Design review of a minibinder against bacterial quinol monooxygenase

The starting design is a helical minibinder of 68 residues that sits across strands, helices and loops of its target, a bacterial quinol monooxygenase. All structures and binding changes described here are computed predictions, not experimental observations.

Starting design: QKLSPEEKHFNSLSKENQKKFKRYFRLRKKFLEGDFNGLTEKERKFMDKLYKDHKKEYAKISKLFIKQ

Target: MIGATRREFAGGAAAALLAGSVGSAASPAPAEELYGLVGELRAVPGKRAELVGYLLEGTRAMPGNLAYIVAEDLSDPDAIWITEVWRSKADHANSLSLPAVRETIARARPLIAGAGTRVETRPVGFAG

Co-folded model of the target and the binder:
Amino acid sequence: MIGATRREFAGGAAAALLAGSVGSAASPAPAEELYGLVGELRAVPGKRAELVGYLLEGTRAMPGNLAYIVAEDLSDPDAIWITEVWRSKADHANSLSLPAVRETIARARPLIAGAGTRVETRPVGFAG
Amino acid sequence: QKLSPEEKHFNSLSKENQKKFKRYFRLRKKFLEGDFNGLTEKERKFMDKLYKDHKKEYAKISKLFIKQ
């Protein structure tokens, strides 16, 4: 079930509709294979909120990004989970060259304790 | 000449854990230099396990390896 007010806010609901940069398609053409990432990033103790701020600031308006969700782990106060949906794997790769993304990475580096797990996915839809 | 608190804590770890943390921070550098994309799945699993198993020790020693 894809609802919209949950049902009417298709904002995170359908990747094809988020490709609204392609216009007003009511029944969007089949998109390229979507590319997803779910990964864990750890902040230096005490620096998680600052790191989250930089991540959210630098990842606005990335071409081909359909979702960029930054979540704080409820059990580990240093852990951040990032869920990303991209129109294509190439769009994700290209984002690493964007000036705002590169600036964010540079500012974030001293705040990062390390990497955690990461999973590549093929997003197939949003429920709810 | 006087050891910092972080150096004292690191030296108090077993030789095995000293080696694991040195590798951890080398992988952290690799991760950051690769724009968050430079680690294999195996390397990520190693970092994840070491951090989760040794979180208190990480907190005591990280300043030795991480510049602000």

From binder helix 2, Y24 and R28 hydrogen-bond to the target backbone around A113, while F31 and L32 cover target L41, I112 and A115. In the following loop, D35 pairs with target R102, F36 rests on target I105 and I112, and N37 reaches target R118. In helix 3, R44 bonds to the backbone of target G116, M47 lies over target G114, and D48 and Y51 meet target R42. Helix 4 adds a salt bridge from K55 to target D76. Residues belong to the binder unless marked as the target's.

Step 1 makes the swaps R28Y and Y51W, and predicted association is strongly disfavored relative to the starting design. R28 had bonded to the backbone of target R109 and I112, and Y51 to target D78. The variant cannot be placed reliably, so its contacts are unknown and neither swap can be singled out.

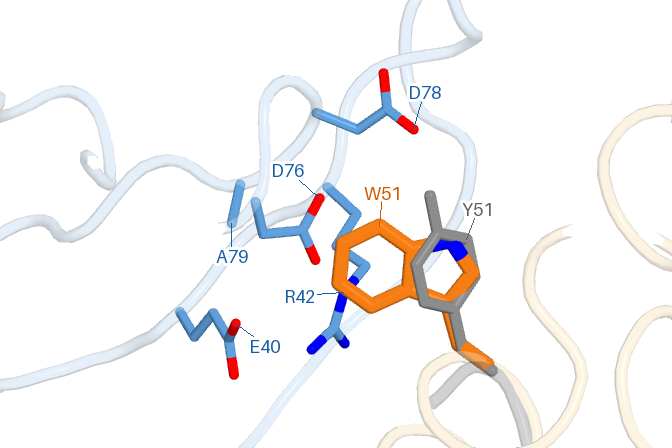
Y51W near target R42, D76 and D78, with the variant laid onto the earlier pose, the old side chain gray, the new one orange and target residues blue. Only one of the repeated predictions is pictured each time, with dashes for its possible hydrogen bonds; the text follows the consensus of the predictions, so the two can differ.

Step 2 combines N37D and S62V, which the model suggests enhance recognition of the target. The hydrogen bond from position 37 to target R118 becomes a salt bridge, while position 62 in helix 4 has no stable contact before or after. The charge pair is the likelier cause, though Y51 also switches its bond from target D78 to D76 and I66 gains target A113. This becomes the working design.

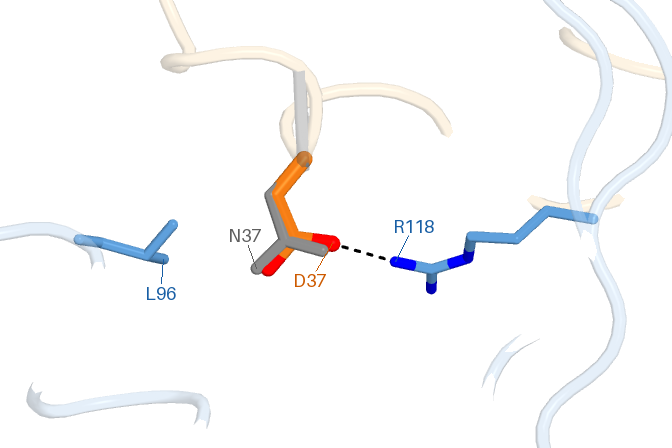
N37D beside target L96 and R118.

With L39S and Y51N in step 3, the binder is predicted to bind far less tightly. L39 in the loop had only grazed target A115, whereas Y51 lay against target R42 and D76 and bonded to the latter. N51 bonds to target R42 instead, and the pose shifts. Losing the tyrosine's contacts plausibly matters more, and neither swap is kept.

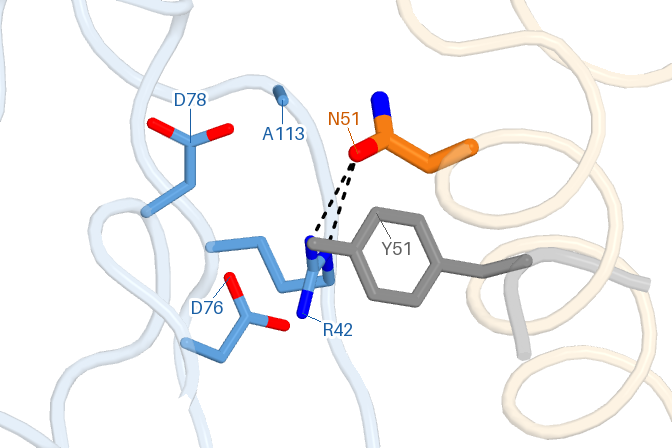
Y51N among target R42, D76, D78 and A113.

For the binder carrying R44E and V62T in step 4, computed association is strongly disfavored. Glutamate might seem a good partner for target R118, but it hardly reaches that residue and gives up arginine's bond to the backbone of target G116. T62 only brushes target V44 and P45. The working design stands.

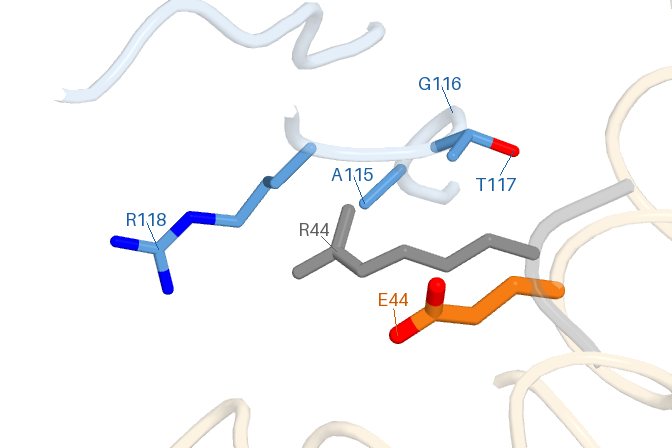
R44E beside target A115 through R118.

Step 5 introduces M47V and I66Q, which the model suggests greatly hinder recognition. The shorter V47 only skims target G114, where methionine had packed, and polar Q66 leaves target V44 and A113. Either loss of nonpolar contact could be responsible, and both swaps are dropped.

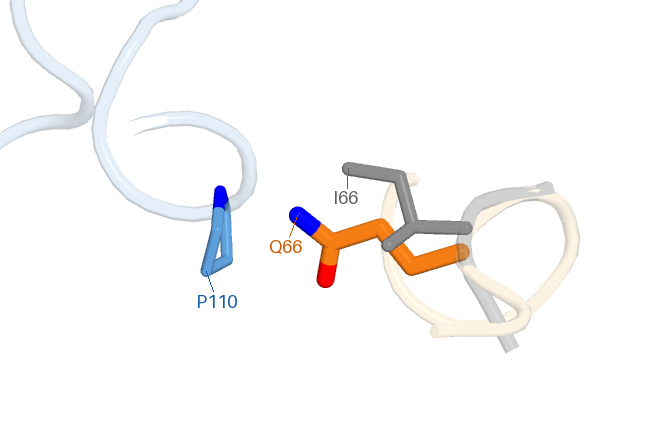
I66Q near target P110, with the old binder laid onto the new pose.

With L64Y and I66V in step 6, the binder is expected to bind more tightly. Both lie in helix 4. Position 64 has no lasting contact in either form, and V66 keeps target V44 but loses A113. Elsewhere F36 gains contact with target R109, but these changes do not clearly explain the improvement. Both swaps join the working design.

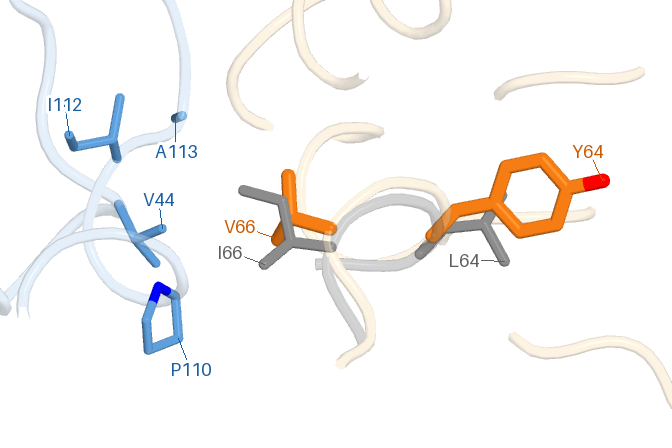
I66V and L64Y, shown with target V44, P110, I112 and A113.

Step 7 tries F36E and D37N, and modelled association is disfavored relative to the working design. F36 had covered target I105, A108, R109 and I112, a largely nonpolar patch poorly suited to a carboxylate, and D37 had paired with target R118. Neither replacement holds a contact, and the binder shifts. Both losses may contribute, and the pair is set aside.

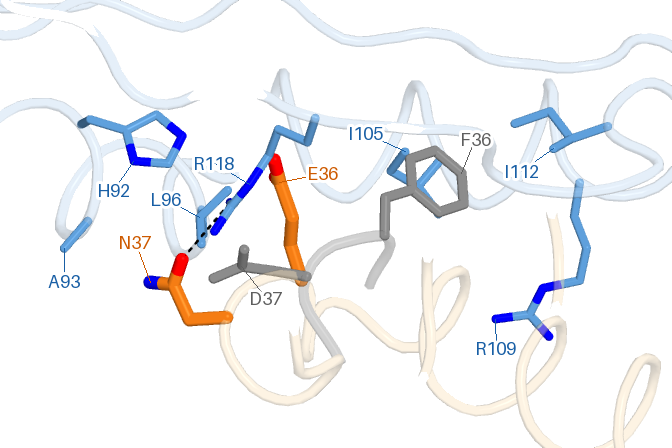
F36E and D37N with target L96, I105, R109, I112 and R118.

In step 8, the model suggests that F36I with V62I hinders recognition. I36 is still hydrophobic, but it meets target L96 instead of the patch the ring covered. I62 keeps the contact valine now makes with target P45 and adds A113. Ring shape may therefore matter at position 36, although the swaps are not separated. Neither is retained.

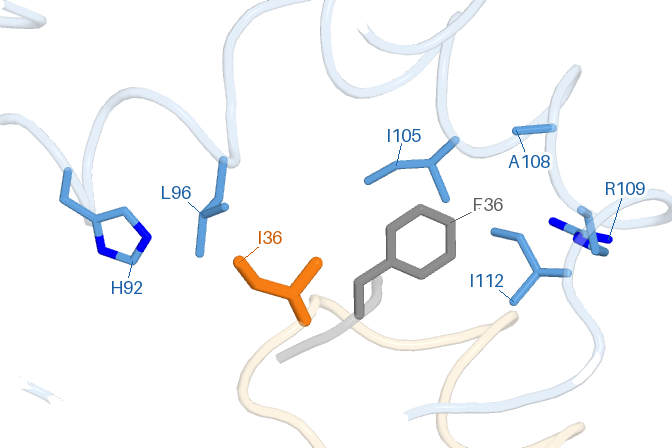
F36I among target L96, I105, A108, R109 and I112.

With A59M alone in step 9, the binder is predicted to hold the target more tightly. Alanine made no stable contact from helix 4, whereas methionine reaches target P45, and V66 picks up target A113. The longer, flexible side chain probably helps by covering the nonpolar proline ring. A59M enters the working design.

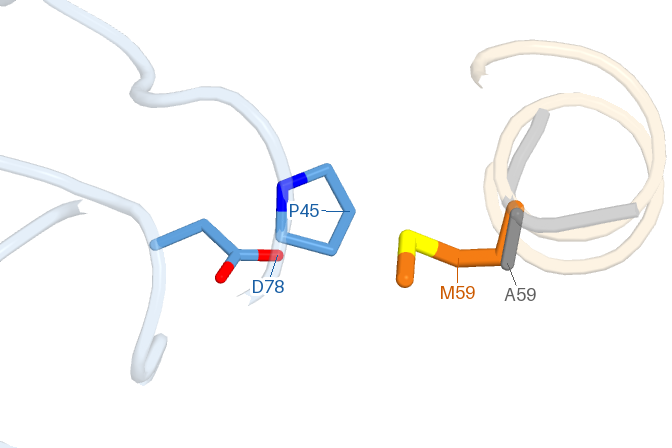
A59M beside target P45 and D78.

For the binder carrying D48S in step 10, predicted association is disfavored. Aspartate formed a salt bridge with target R42 and lay against target G116 and T117, while serine makes only glancing contacts. Those interactions seem to outweigh any repulsion from nearby target E40, so D48 stays.

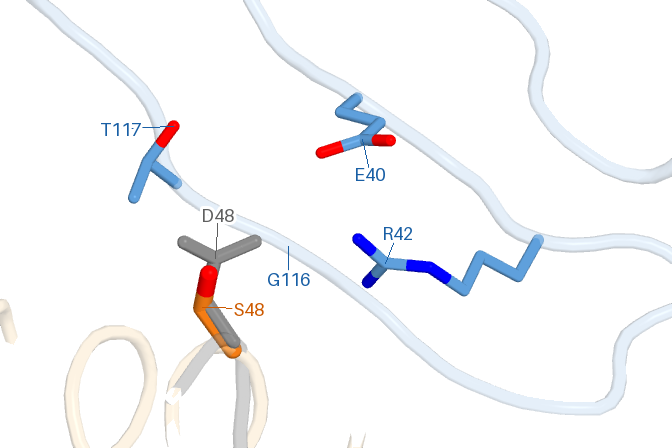
D48S with target E40, R42, G116 and T117.

Step 11 makes the single swap F36D, which the model suggests hinders recognition. The short, charged side chain leaves the nonpolar patch and only grazes target L96. Neighboring D35 also loses its contacts with target I105 and R109, so phenylalanine may both fill the patch and steady the loop. F36 is retained.

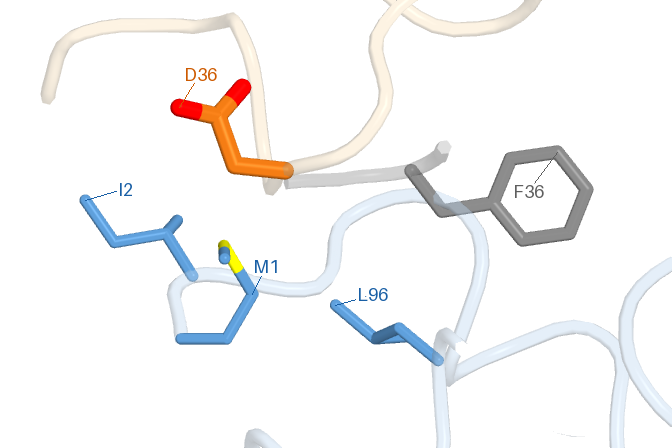
F36D with target M1, I2 and L96, the old binder laid onto the new pose.

With F36I and M59Y in step 12, computed binding is far weaker. Y59 keeps target P45 and adds a hydrogen bond to target D78, but I36 finds no steady partner and M47 comes off target G114. Losing the ring fits the earlier results at position 36, though a cost from Y59 cannot be excluded. Both swaps are discarded.

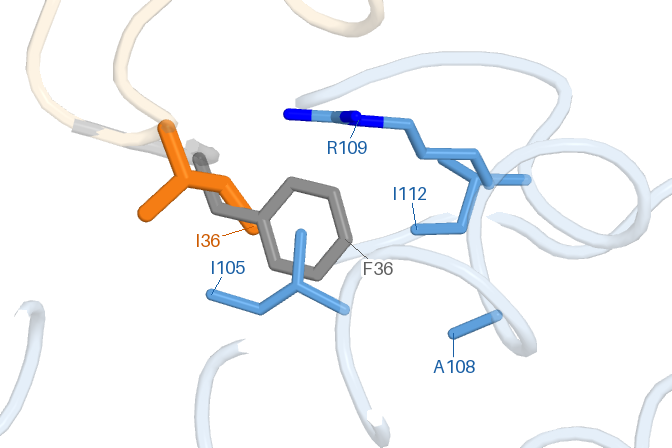
F36I with target I105, A108, R109 and I112.

Step 13 tests R28V, and predicted association is strongly disfavored. In the working design, arginine bonds to the backbone of target I112 and rests on target A113. Valine's side chain can make no such bond, which is a plausible cause, but the variant has no reliable pose to confirm it. R28 stays.

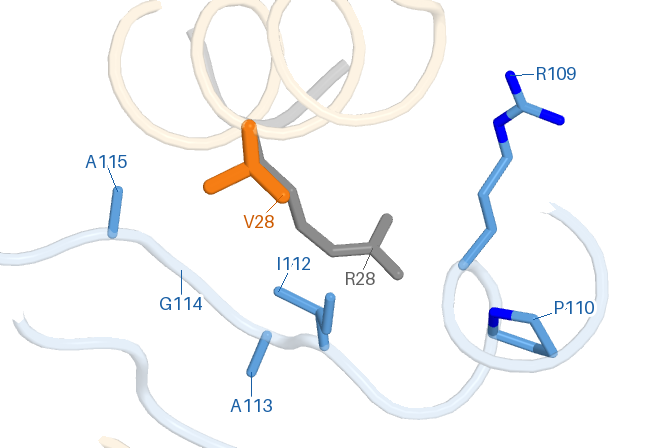
R28V near target R109, I112 and A113, with the variant laid onto the earlier pose.

Step 14 pairs D35L with R44A, and the model suggests poorer recognition. L35 lies against target L96 and I105 but forfeits salt bridges to target R102 and R109. A44 loses the backbone bond to target G116 and the packing along T117 and R118. The added nonpolar contact apparently fails to cover these losses, and neither swap is carried forward.

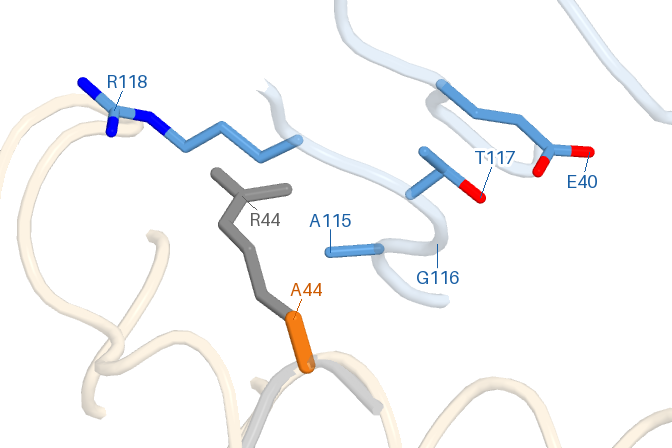
R44A beside target E40 and A115 through R118.

With R44E alone in step 15, the binder is expected to bind far less tightly. E44 only skims target G116 and R118, and F31, F36 and M47 lose some packing too. This swap could therefore account for step 4 by itself. Arginine's reach and backbone bond appear to matter more than its like charge with target R118, and R44 remains.

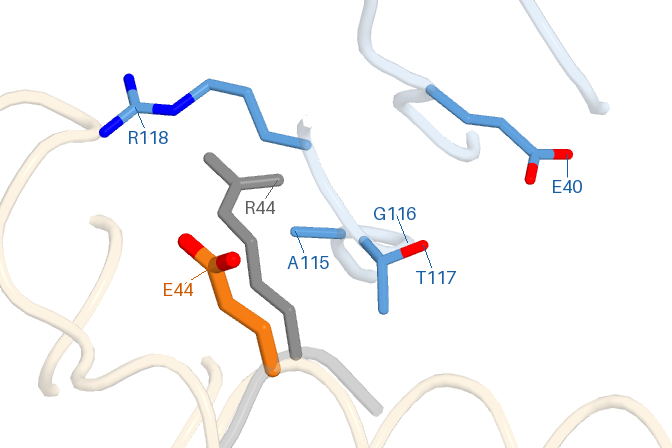
R44E with target E40, G116, T117 and R118.

For the binder carrying Y51F and V66I in step 16, modelled association is strongly disfavored. F51 contacts target R42, P45, D78 and A113 but lacks the hydroxyl that bonded to target D76. I66 slips off target V44 and A113, although isoleucine reached both in an earlier design. The hydroxyl may be important, but its effect is not isolated. The working design is unchanged.

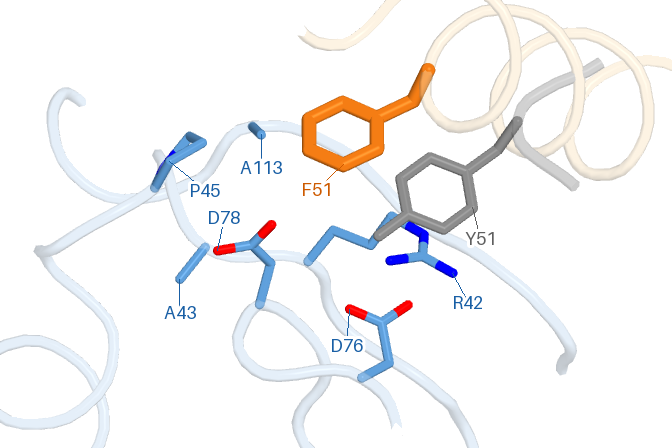
Y51F among target R42, P45, D76, D78 and A113.

The best design overall is the one from step 9, carrying N37D, A59M, S62V, L64Y and I66V. It is predicted to bind far better than the start, and its interface is modelled with confidence.

Final design: QKLSPEEKHFNSLSKENQKKFKRYFRLRKKFLEGDFDGLTEKERKFMDKLYKDHKKEYMKIVKYFVKQ

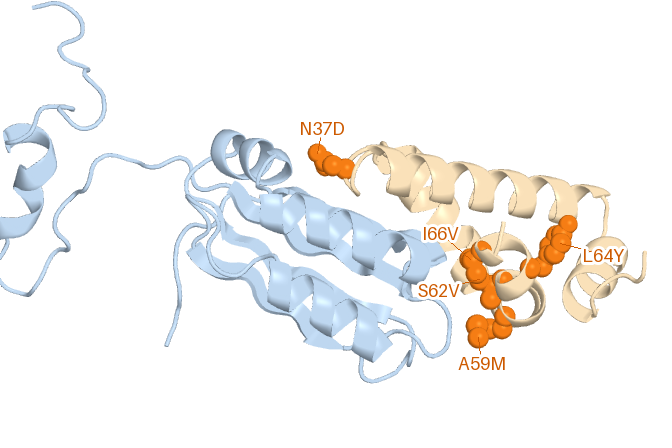
The final complex, with the target pale blue, the binder pale orange and side chains that differ from the start as orange spheres.

The predictions favor arginines at binder positions 28 and 44 to reach the backbone of target I112 and G116, phenylalanine at 36 for the patch around target I105, and aspartate at 48 for target R42. Single swaps support each of these, as well as methionine at 59 against target P45. Paired swaps give less direct support to aspartates at 35 and 37 facing the target's arginines, methionine at 47 over target G114, and tyrosine at 51 bonding to target D76. Nonpolar F31, L32, V62 and V66 complete the modelled packing. The predictions argue against shortening either arginine, putting an acid or isoleucine at 36, and giving up a backbone bond or salt bridge merely to remove a nearby like charge.